Side-chain swaps in a minibinder against a DNA/RNA non-specific endonuclease

The starting design is a 76-residue helical minibinder set against a DNA/RNA non-specific endonuclease from Pseudomonadota.

Target sequence: MLGATSHTIELDQGSKGGWNKALNGKLEVNATYKVGSYSYKTDELGRVKSVSGKLELNKVDRNTYQQSKAGKTDGIKDGLVDDEGGHLIASIFKGPGEQINYAAMNGNLNKGAWKRMENKWAEALSGNPPKEVKVEINSIFKGESKRPTAFEIIYEIDGKKVKRFLRNMPNGK

Starting design: NEEDEATVRLYLRFFDGKLRELAARERFSPAELAYLQRATARMGAEILAAGEGVLAELLYQRFLEVVAEFMRRRAQ

Co-folded model of the target and the binder:
Amino acid sequence: MLGATSHTIELDQGSKGGWNKALNGKLEVNATYKVGSYSYKTDELGRVKSVSGKLELNKVDRNTYQQSKAGKTDGIKDGLVDDEGGHLIASIFKGPGEQINYAAMNGNLNKGAWKRMENKWAEALSGNPPKEVKVEINSIFKGESKRPTAFEIIYEIDGKKVKRFLRNMPNGK
Amino acid sequence: NEEDEATVRLYLRFFDGKLRELAARERFSPAELAYLQRATARMGAEILAAGEGVLAELLYQRFLEVVAEFMRRRAQ
């Protein structure tokens, strides 16, 4: 396929028992996948280099509680010993369960700095009135590895921008 | 720890709001809503006591499991 032009592909996320294969397999290079309110951009190797969108807290209805998302997919081959698969956008924010939304993420980072960042977003969205939260998560790669070496996160809470740089290592350092 | 306790309190408030919406939509009795509120609080306490780090994803998936089990039994 053409590698010089951005392509926009709009797809719906799946759920347990009916995952969207287009979001779980090889992705088009240099493309934008729109999944719900999130845009995933791929690089020249088909790796997800960024995800962005407006966060919403997920709902509880027949679709969510009957089909809880527990998915990691097998597709991250060059992870480190302490890595876990982590959602780029957590499912509580309507993040897809498919592989497009997963990155090999250091377990300490995932349970530490990443968790604290997500908690700030959830708190902002849970307010009365709820605050608007927009995020952009940029994965930084070295060579042809599918494991990000770092993440650059830019988020806005009611228009106030915050920029974070987290190495894909314990404590994001 | 205090951070984990604060995390559980944050998400339990969110879940309680969602339970009240579900209760209105499904027309739960007051006893049914109270049961779910207690089961959700118990789930949060169990995760906190496990001591392995409190994640939003874990809390949310466990909350959905509590709701799913209740709804399954209610339908019988």
């Amino acid at each position: 396929m053409l590698g010089a032009t951005s392509h926009t592909i709009e797809l719906d996320q799946g759920s347990k028992g009916g995952w969207n294969k287009a979001l779980n397999g090889k992705l088009e290079v240099n493309a934008t996948y729109k999944v719900g309110s999130y845009s995933y951009k791929t690089d020249e190797l088909g790796r997800v280099k960024s995800v962005s969108g407006k966060l919403e807290l997920n709902k509880v209805d027949r679709n969510t509680y009957q089909q809880s998302k527990a998915g990691k997919t097998d597709g991250i081959k060059d992870g480190l010993v302490d890595d876990e698969g982590g959602h780029l956008i957590a499912s509580i924010f309507k993040g897809p369960g498919e592989q497009i939304n997963y990155a090999a993420m250091n377990g300490n980072l995932n349970k530490g700095a990443w968790k604290r960042m997500e908690n700030k977003w959830a708190e902002a969205l849970s307010g009365n009135p709820p605050k608007e939260v927009k995020v952009e998560i940029n994965s930084i790669f070295k060579g042809e590895s599918k494991r990000p070496t770092a993440f650059e996160i830019i988020y806005e809470i009611d228009g106030k921008k915050v920029k974070r740089f987290l190495r894909n290592m314990p404590n994001g350092k | 720890n205090e951070e984990d306790e604060a995390t559980v309190r944050l998400y339990l408030r969110f879940f309680d709001g969602k339970l009240r919406e579900l209760a209105a939509r499904e027309r739960f009795s007051p006893a049914e809503l109270a049961y779910l509120q207690r089961a959700t609080a118990r789930m949060g306490a169990e995760i906190l006591a496990a001591g392995e780090g409190v994640l939003a994803e874990l809390l949310y998936q466990r909350f959905l499991e509590v709701v799913a089990e209740f709804m399954r039994r209610r339908a019988q």

The binder's helix 1 runs along the target helix bearing Lys115, Asn119 and Glu123, then reaches Val60 in a target loop. Helix 3 covers target Val60, Tyr65, Ser91 and Ile92. However plausible, all structures and binding effects here are computed, not measured.

Each variant is compared with the baseline, the best design so far. Swaps are always in the binder, and target residues are labelled as such.

1. Lys18, in helix 1, rests on target Val60. Does swapping Lys18 to Leu enhance binding? Prediction: No, it greatly reduces binding. No reliable bound arrangement emerges, so there are no new contacts to explain the loss.

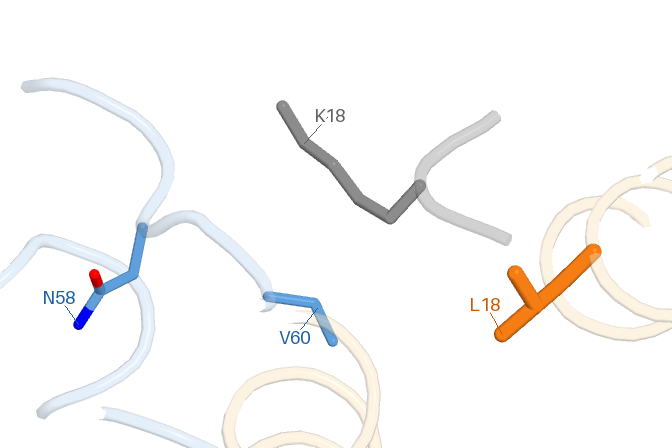
Lys18 to Leu, overlaid on the earlier pose, with the old side chain gray, the new one orange, and target Asn58 and Val60 blue. Throughout, dashed lines are the polar contacts of just the one model drawn; some don't hold up in repeat predictions, and the text doesn't count them.

2. In helix 1, Glu3 touches target Lys115 and forms a salt bridge with target Arg116, while Lys18 meets target Val60. Met71, in helix 3, lies against target Tyr65. Is affinity gained or lost with Glu3 to Asp, Lys18 to Val and Met71 to Val? Prediction: Neither; affinity is roughly conserved, and the baseline stays. Asp3 leaves target Lys115 but keeps the salt bridge, and both valines retain the old partners, which may be why the shorter side chains suffice.

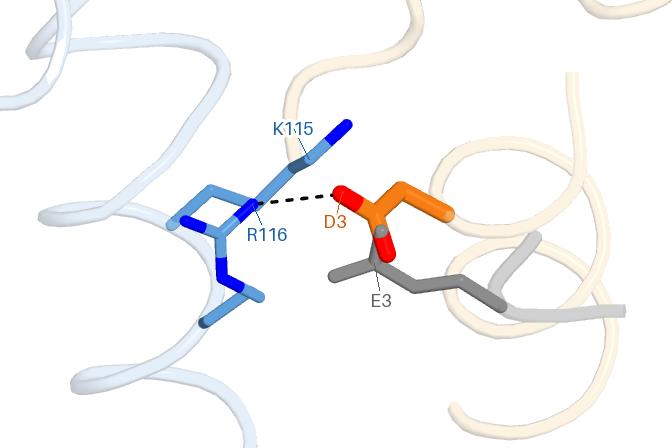
Glu3 to Asp, beside target Lys115 and Arg116.

3. Leu22 in helix 1 grazes target Val60 and Tyr65, loop residue Leu55 contacts target Lys111 and Lys115, and Ala56 in helix 3 hardly reaches target Ile92 and Glu118. Claim: Leu22 to Glu, Leu55 to Ala and Ala56 to Ile leave binding about equal. True or false? Prediction: False; the variant binds far better and becomes the baseline. Glu22 touches target Asp61 and hydrogen-bonds to target Tyr65, Ala55 largely withdraws, and Ile56 meets target Lys115 and Glu118. Redistributing bulk around the loop may improve the fit, though this comparison cannot separate the swaps.

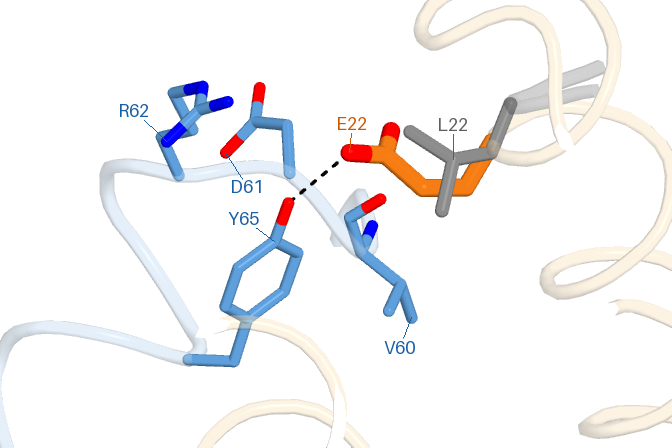
Leu22 to Glu, with target Val60, Asp61, Arg62 and Tyr65.

4. Lys18 still touches target Val60, Glu22 bonds to target Tyr65, and Ile56 contacts target Lys115 and Glu118. Do Lys18 to Leu, Glu22 to Leu and Ile56 to Ala enhance binding? Prediction: Yes, they enhance binding, and all three carry forward. Both leucines meet target Val60, Leu18 also reaches target Lys59, and Ala55 settles against target Lys115 as position 56 recedes. This design differs from variant 1 only by Ala55, suggesting that leucine at 18 is accommodated once the loop residue is small.

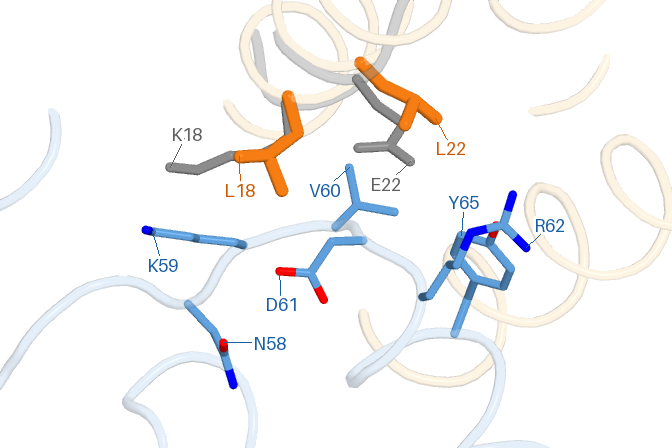
Glu22 to Leu and Lys18 to Leu, near target Lys59, Val60, Asp61 and Tyr65.

5. In the loops, Arg27 has no lasting target contact, and the Val54 backbone hydrogen-bonds to target Lys115. Ala56 skims target Ile92 and Glu118. Is affinity gained or lost with Arg27 to Gly, Val54 to Gly and Ala56 to Asn? Prediction: The variant loses affinity. Gly54 keeps the backbone bond and Asn56 adds hydrogen bonds to target Lys115, Glu118 and Asn119, but packing is lost elsewhere. Glycine flexibility, or the cost of stripping water from asparagine, may outweigh the added bonds.

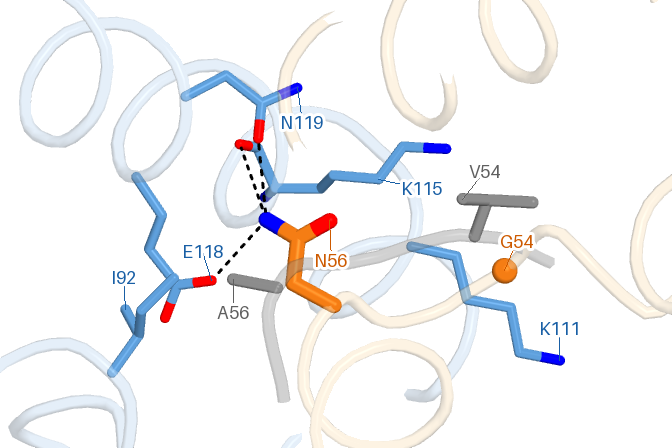
Ala56 to Asn and Val54 to Gly, near target Lys115, Glu118 and Asn119.

6. Met71 leans on target Tyr65. Claim: the Met71 to Asn variant and the baseline bind about equally. True or false? Prediction: False; the variant binds far worse. Its placement on the target is uncertain. Since valine was tolerated in variant 2, the aromatic ring probably prefers a nonpolar neighbour.

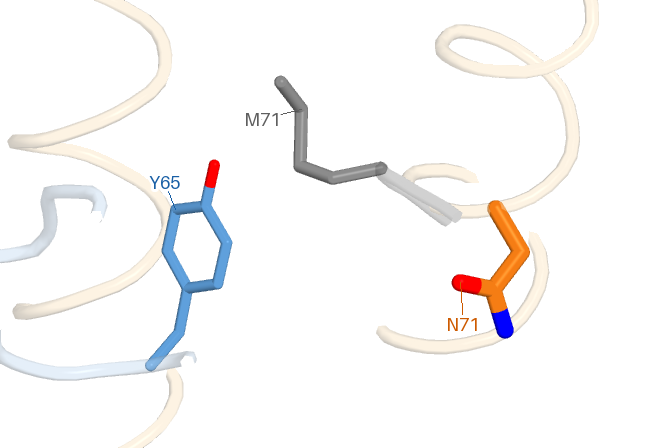
Met71 to Asn, overlaid on the earlier pose beside target Tyr65.

7. Phe14, in helix 1, contacts target Leu57 and Ile92. Does Phe14 to Ile enhance binding? Prediction: Yes, it enhances binding, giving a new baseline. Ile14 keeps target Leu57 and trades target Ile92 for target Ala122 and Ser126. The smaller, branched side chain seems to fit better against the target helix.

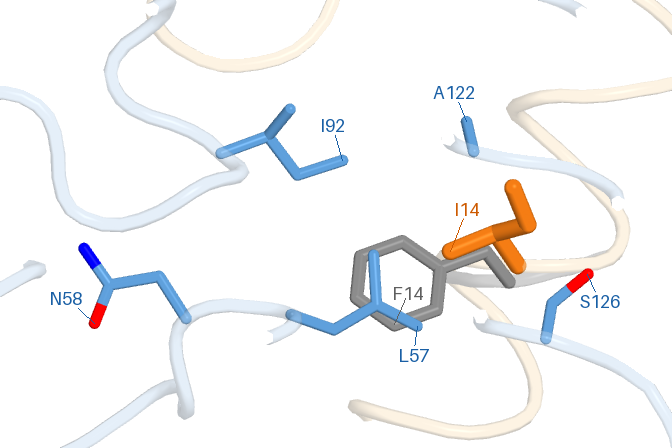
Phe14 to Ile, among target Leu57, Ile92, Ala122 and Ser126.

8. The Val54 backbone bonds to target Lys115. In helix 3, Glu57 touches target His87 and hydrogen-bonds to target Ser91, while Val67 contacts target Val60 and Tyr65. Is affinity gained or lost with Val54 to Asp, Glu57 to Tyr and Val67 to Leu? Prediction: Much affinity is lost. Leu67 keeps the same partners, but Asp54 drops the backbone bond and Tyr57 retains only target His87. The missing hydrogen bonds are a likely cause, although no swap is isolated.

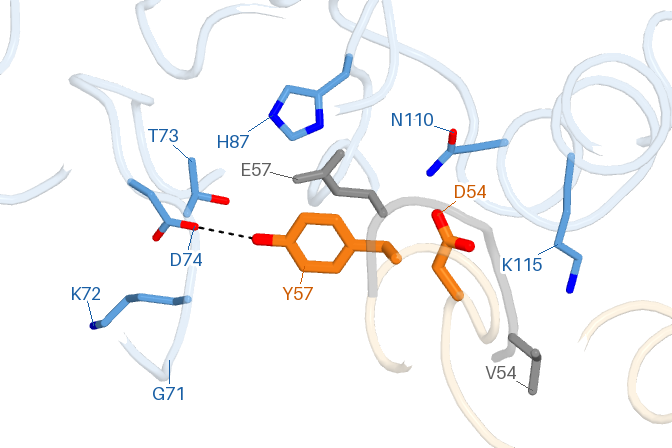
Glu57 to Tyr and Val54 to Asp, with target residues including His87, Asn110 and Lys115.

9. Leu10, in helix 1, lies across target Asn119 and Glu123. Claim: Leu10 to Lys leaves binding about equal. True or false? Prediction: False; the variant binds far worse. Lys10 forms a salt bridge with target Glu123 but leaves target Asn119. The charge pair apparently cannot replace leucine's close packing.

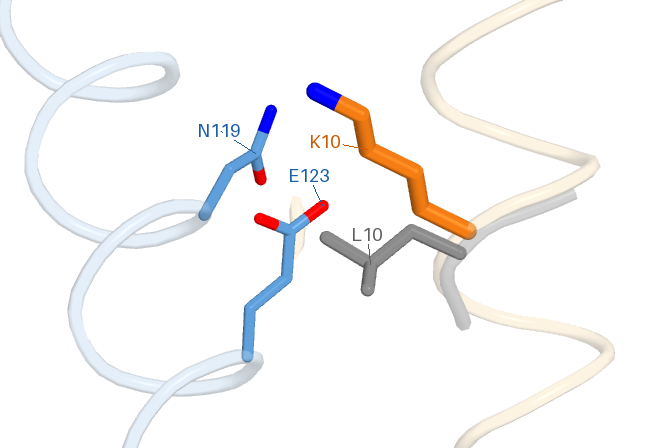
Leu10 to Lys, beside target Asn119 and Glu123.

10. Thr7, in helix 1, hydrogen-bonds to target Asn119. Does Thr7 to Tyr enhance binding? Prediction: No, it sharply reduces binding. Tyr7 touches the same residue without the bond, probably because the ring carries its hydroxyl too far out.

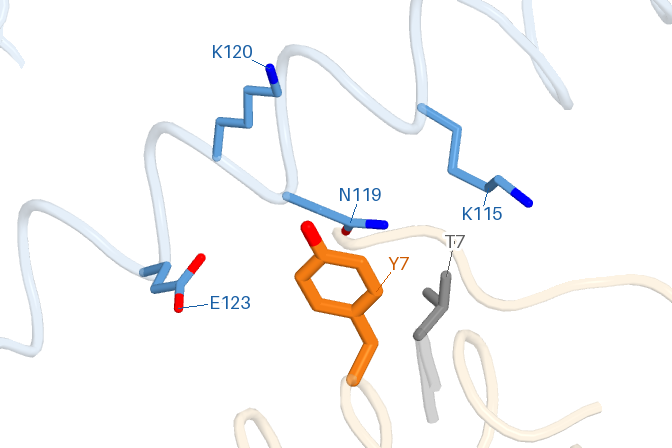
Thr7 to Tyr, with target Lys115, Asn119, Lys120 and Glu123.

11. Thr7 bonds to target Asn119, Arg13 in helix 1 brushes target Glu123 and Ser126, and Gln61 in helix 3 hydrogen-bonds to target Ser91. Is affinity gained or lost with Thr7 to Tyr, Arg13 to Leu and Gln61 to Tyr? Prediction: Affinity falls steeply. Both tyrosines replace hydrogen bonds with packing, Leu13 makes no stable contact, and the binder shifts. Tyr7 was costly alone, so the other swaps' effects remain unclear.

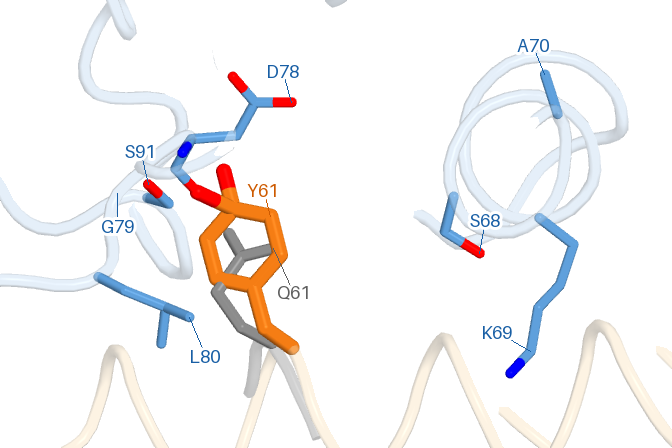
Gln61 to Tyr, with target residues including Ser68, Lys69 and Ser91.

12. The baseline retains Thr7 and its bond to target Asn119. Claim: the Thr7 to Asn variant binds about equally. True or false? Prediction: False; it binds far worse. Asn7 keeps a hydrogen bond to that partner, while Ala55 loses touch with target Lys115. The contacts do not readily explain so large a loss; threonine's compact shape may matter alongside its bond.

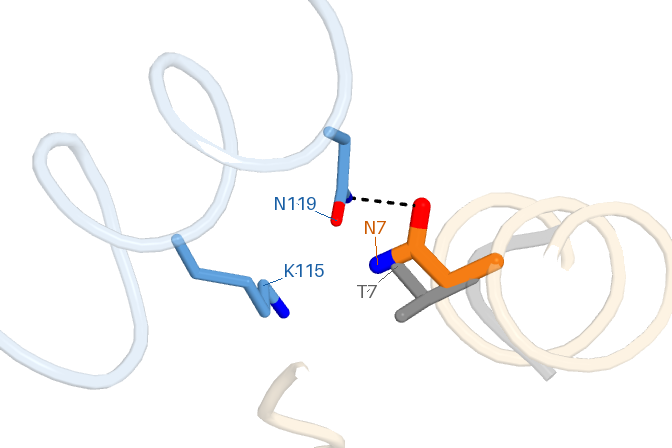
Thr7 to Asn, beside target Lys115 and Asn119.

13. Ile14 contacts target Leu57, Ala122 and Ser126, and loop residue Gly53 grazes target Lys111. Leu64, in helix 3, spans target Val60, Thr64, Tyr65 and Ser68. Do Ile14 to Trp, Gly53 to Ser and Leu64 to Val enhance binding? Prediction: No, they greatly reduce it. Trp14 meets target Leu57, Asn58 and Ile92, Ser53 touches target Lys111, and Val64 keeps only target Thr64. Lost packing against the target helices, from position 14, 64 or both, may be responsible.

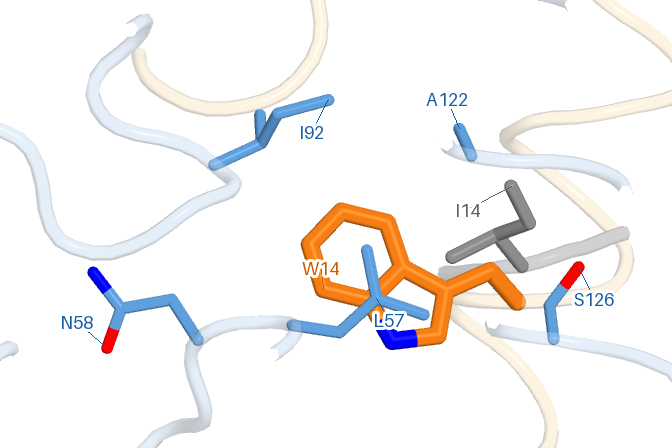
Ile14 to Trp, among target Leu57, Asn58, Ile92, Ala122 and Ser126.

14. Leu10 contacts target Asn119 and Glu123, Tyr60 in helix 3 covers target Ser91 and Ile92, and Leu64 fills the patch around target Tyr65. Is affinity gained or lost with Leu10 to Val, Tyr60 to Phe and Leu64 to Ile? Prediction: A great deal is lost. Phe60 adds target Asn58 and Val60, but Val10 misses target Asn119, and Ile64 misses target Tyr65 and Ser68. Side chains that branch near the backbone may lack leucine's reach, though the swaps cannot be judged separately.

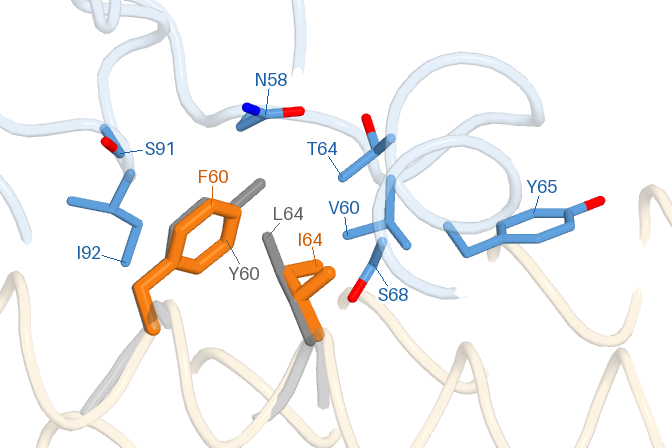
Tyr60 to Phe and Leu64 to Ile, near target Val60, Thr64, Tyr65, Ser91 and Ile92.

15. Leu22 touches target Val60, Gly53 skims target Lys111, and Leu64 sits among target Val60, Thr64, Tyr65 and Ser68. Claim: Leu22 to Phe, Gly53 to Leu and Leu64 to Lys leave binding about equal. True or false? Prediction: False; the variant binds far worse. It cannot be placed reliably on the target. A charge in the largely nonpolar site of position 64 is one possible cause, and added bulk at the other positions is another.

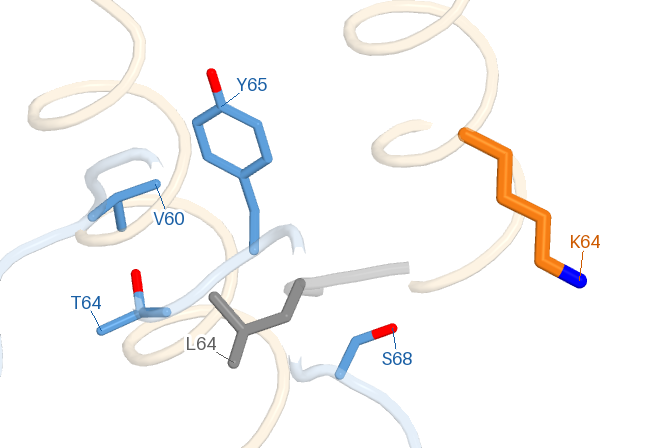
Leu64 to Lys, overlaid on the earlier pose with target Val60, Thr64, Tyr65 and Ser68.

The best design is variant 7, predicted to bind far better than the start. It carries Phe14 to Ile, Lys18 to Leu and Leu55 to Ala.

Final design: NEEDEATVRLYLRIFDGLLRELAARERFSPAELAYLQRATARMGAEILAAGEGVAAELLYQRFLEVVAEFMRRRAQ

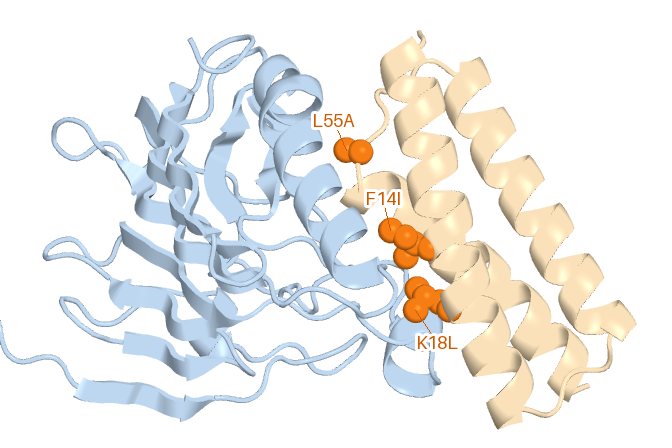
The final complex, with the target pale blue, the binder pale orange and side chains that differ from the start as orange spheres.

Along the target helix bearing Asn119, the predictions favor a compact hydrogen-bonding threonine at binder position 7, leucine at 10, and isoleucine over an aromatic ring at 14. Binder Tyr11 and the acidic residues at 3 and 4 also engage this helix, though Tyr11 and Asp4 are never varied.

Around target Val60 and Tyr65, they favor a nonpolar surface that includes binder Leu64 and Met71, with Leu18 accepted when loop position 55 is alanine. At target Ser91, they appear to favor hydrogen bonds from binder Glu57 and Gln61; the evidence for these and for Leu64 comes only from combined swaps. They disfavor larger side chains at 7, lysine at 10, asparagine at 71, and new polar contacts that come at the expense of existing packing.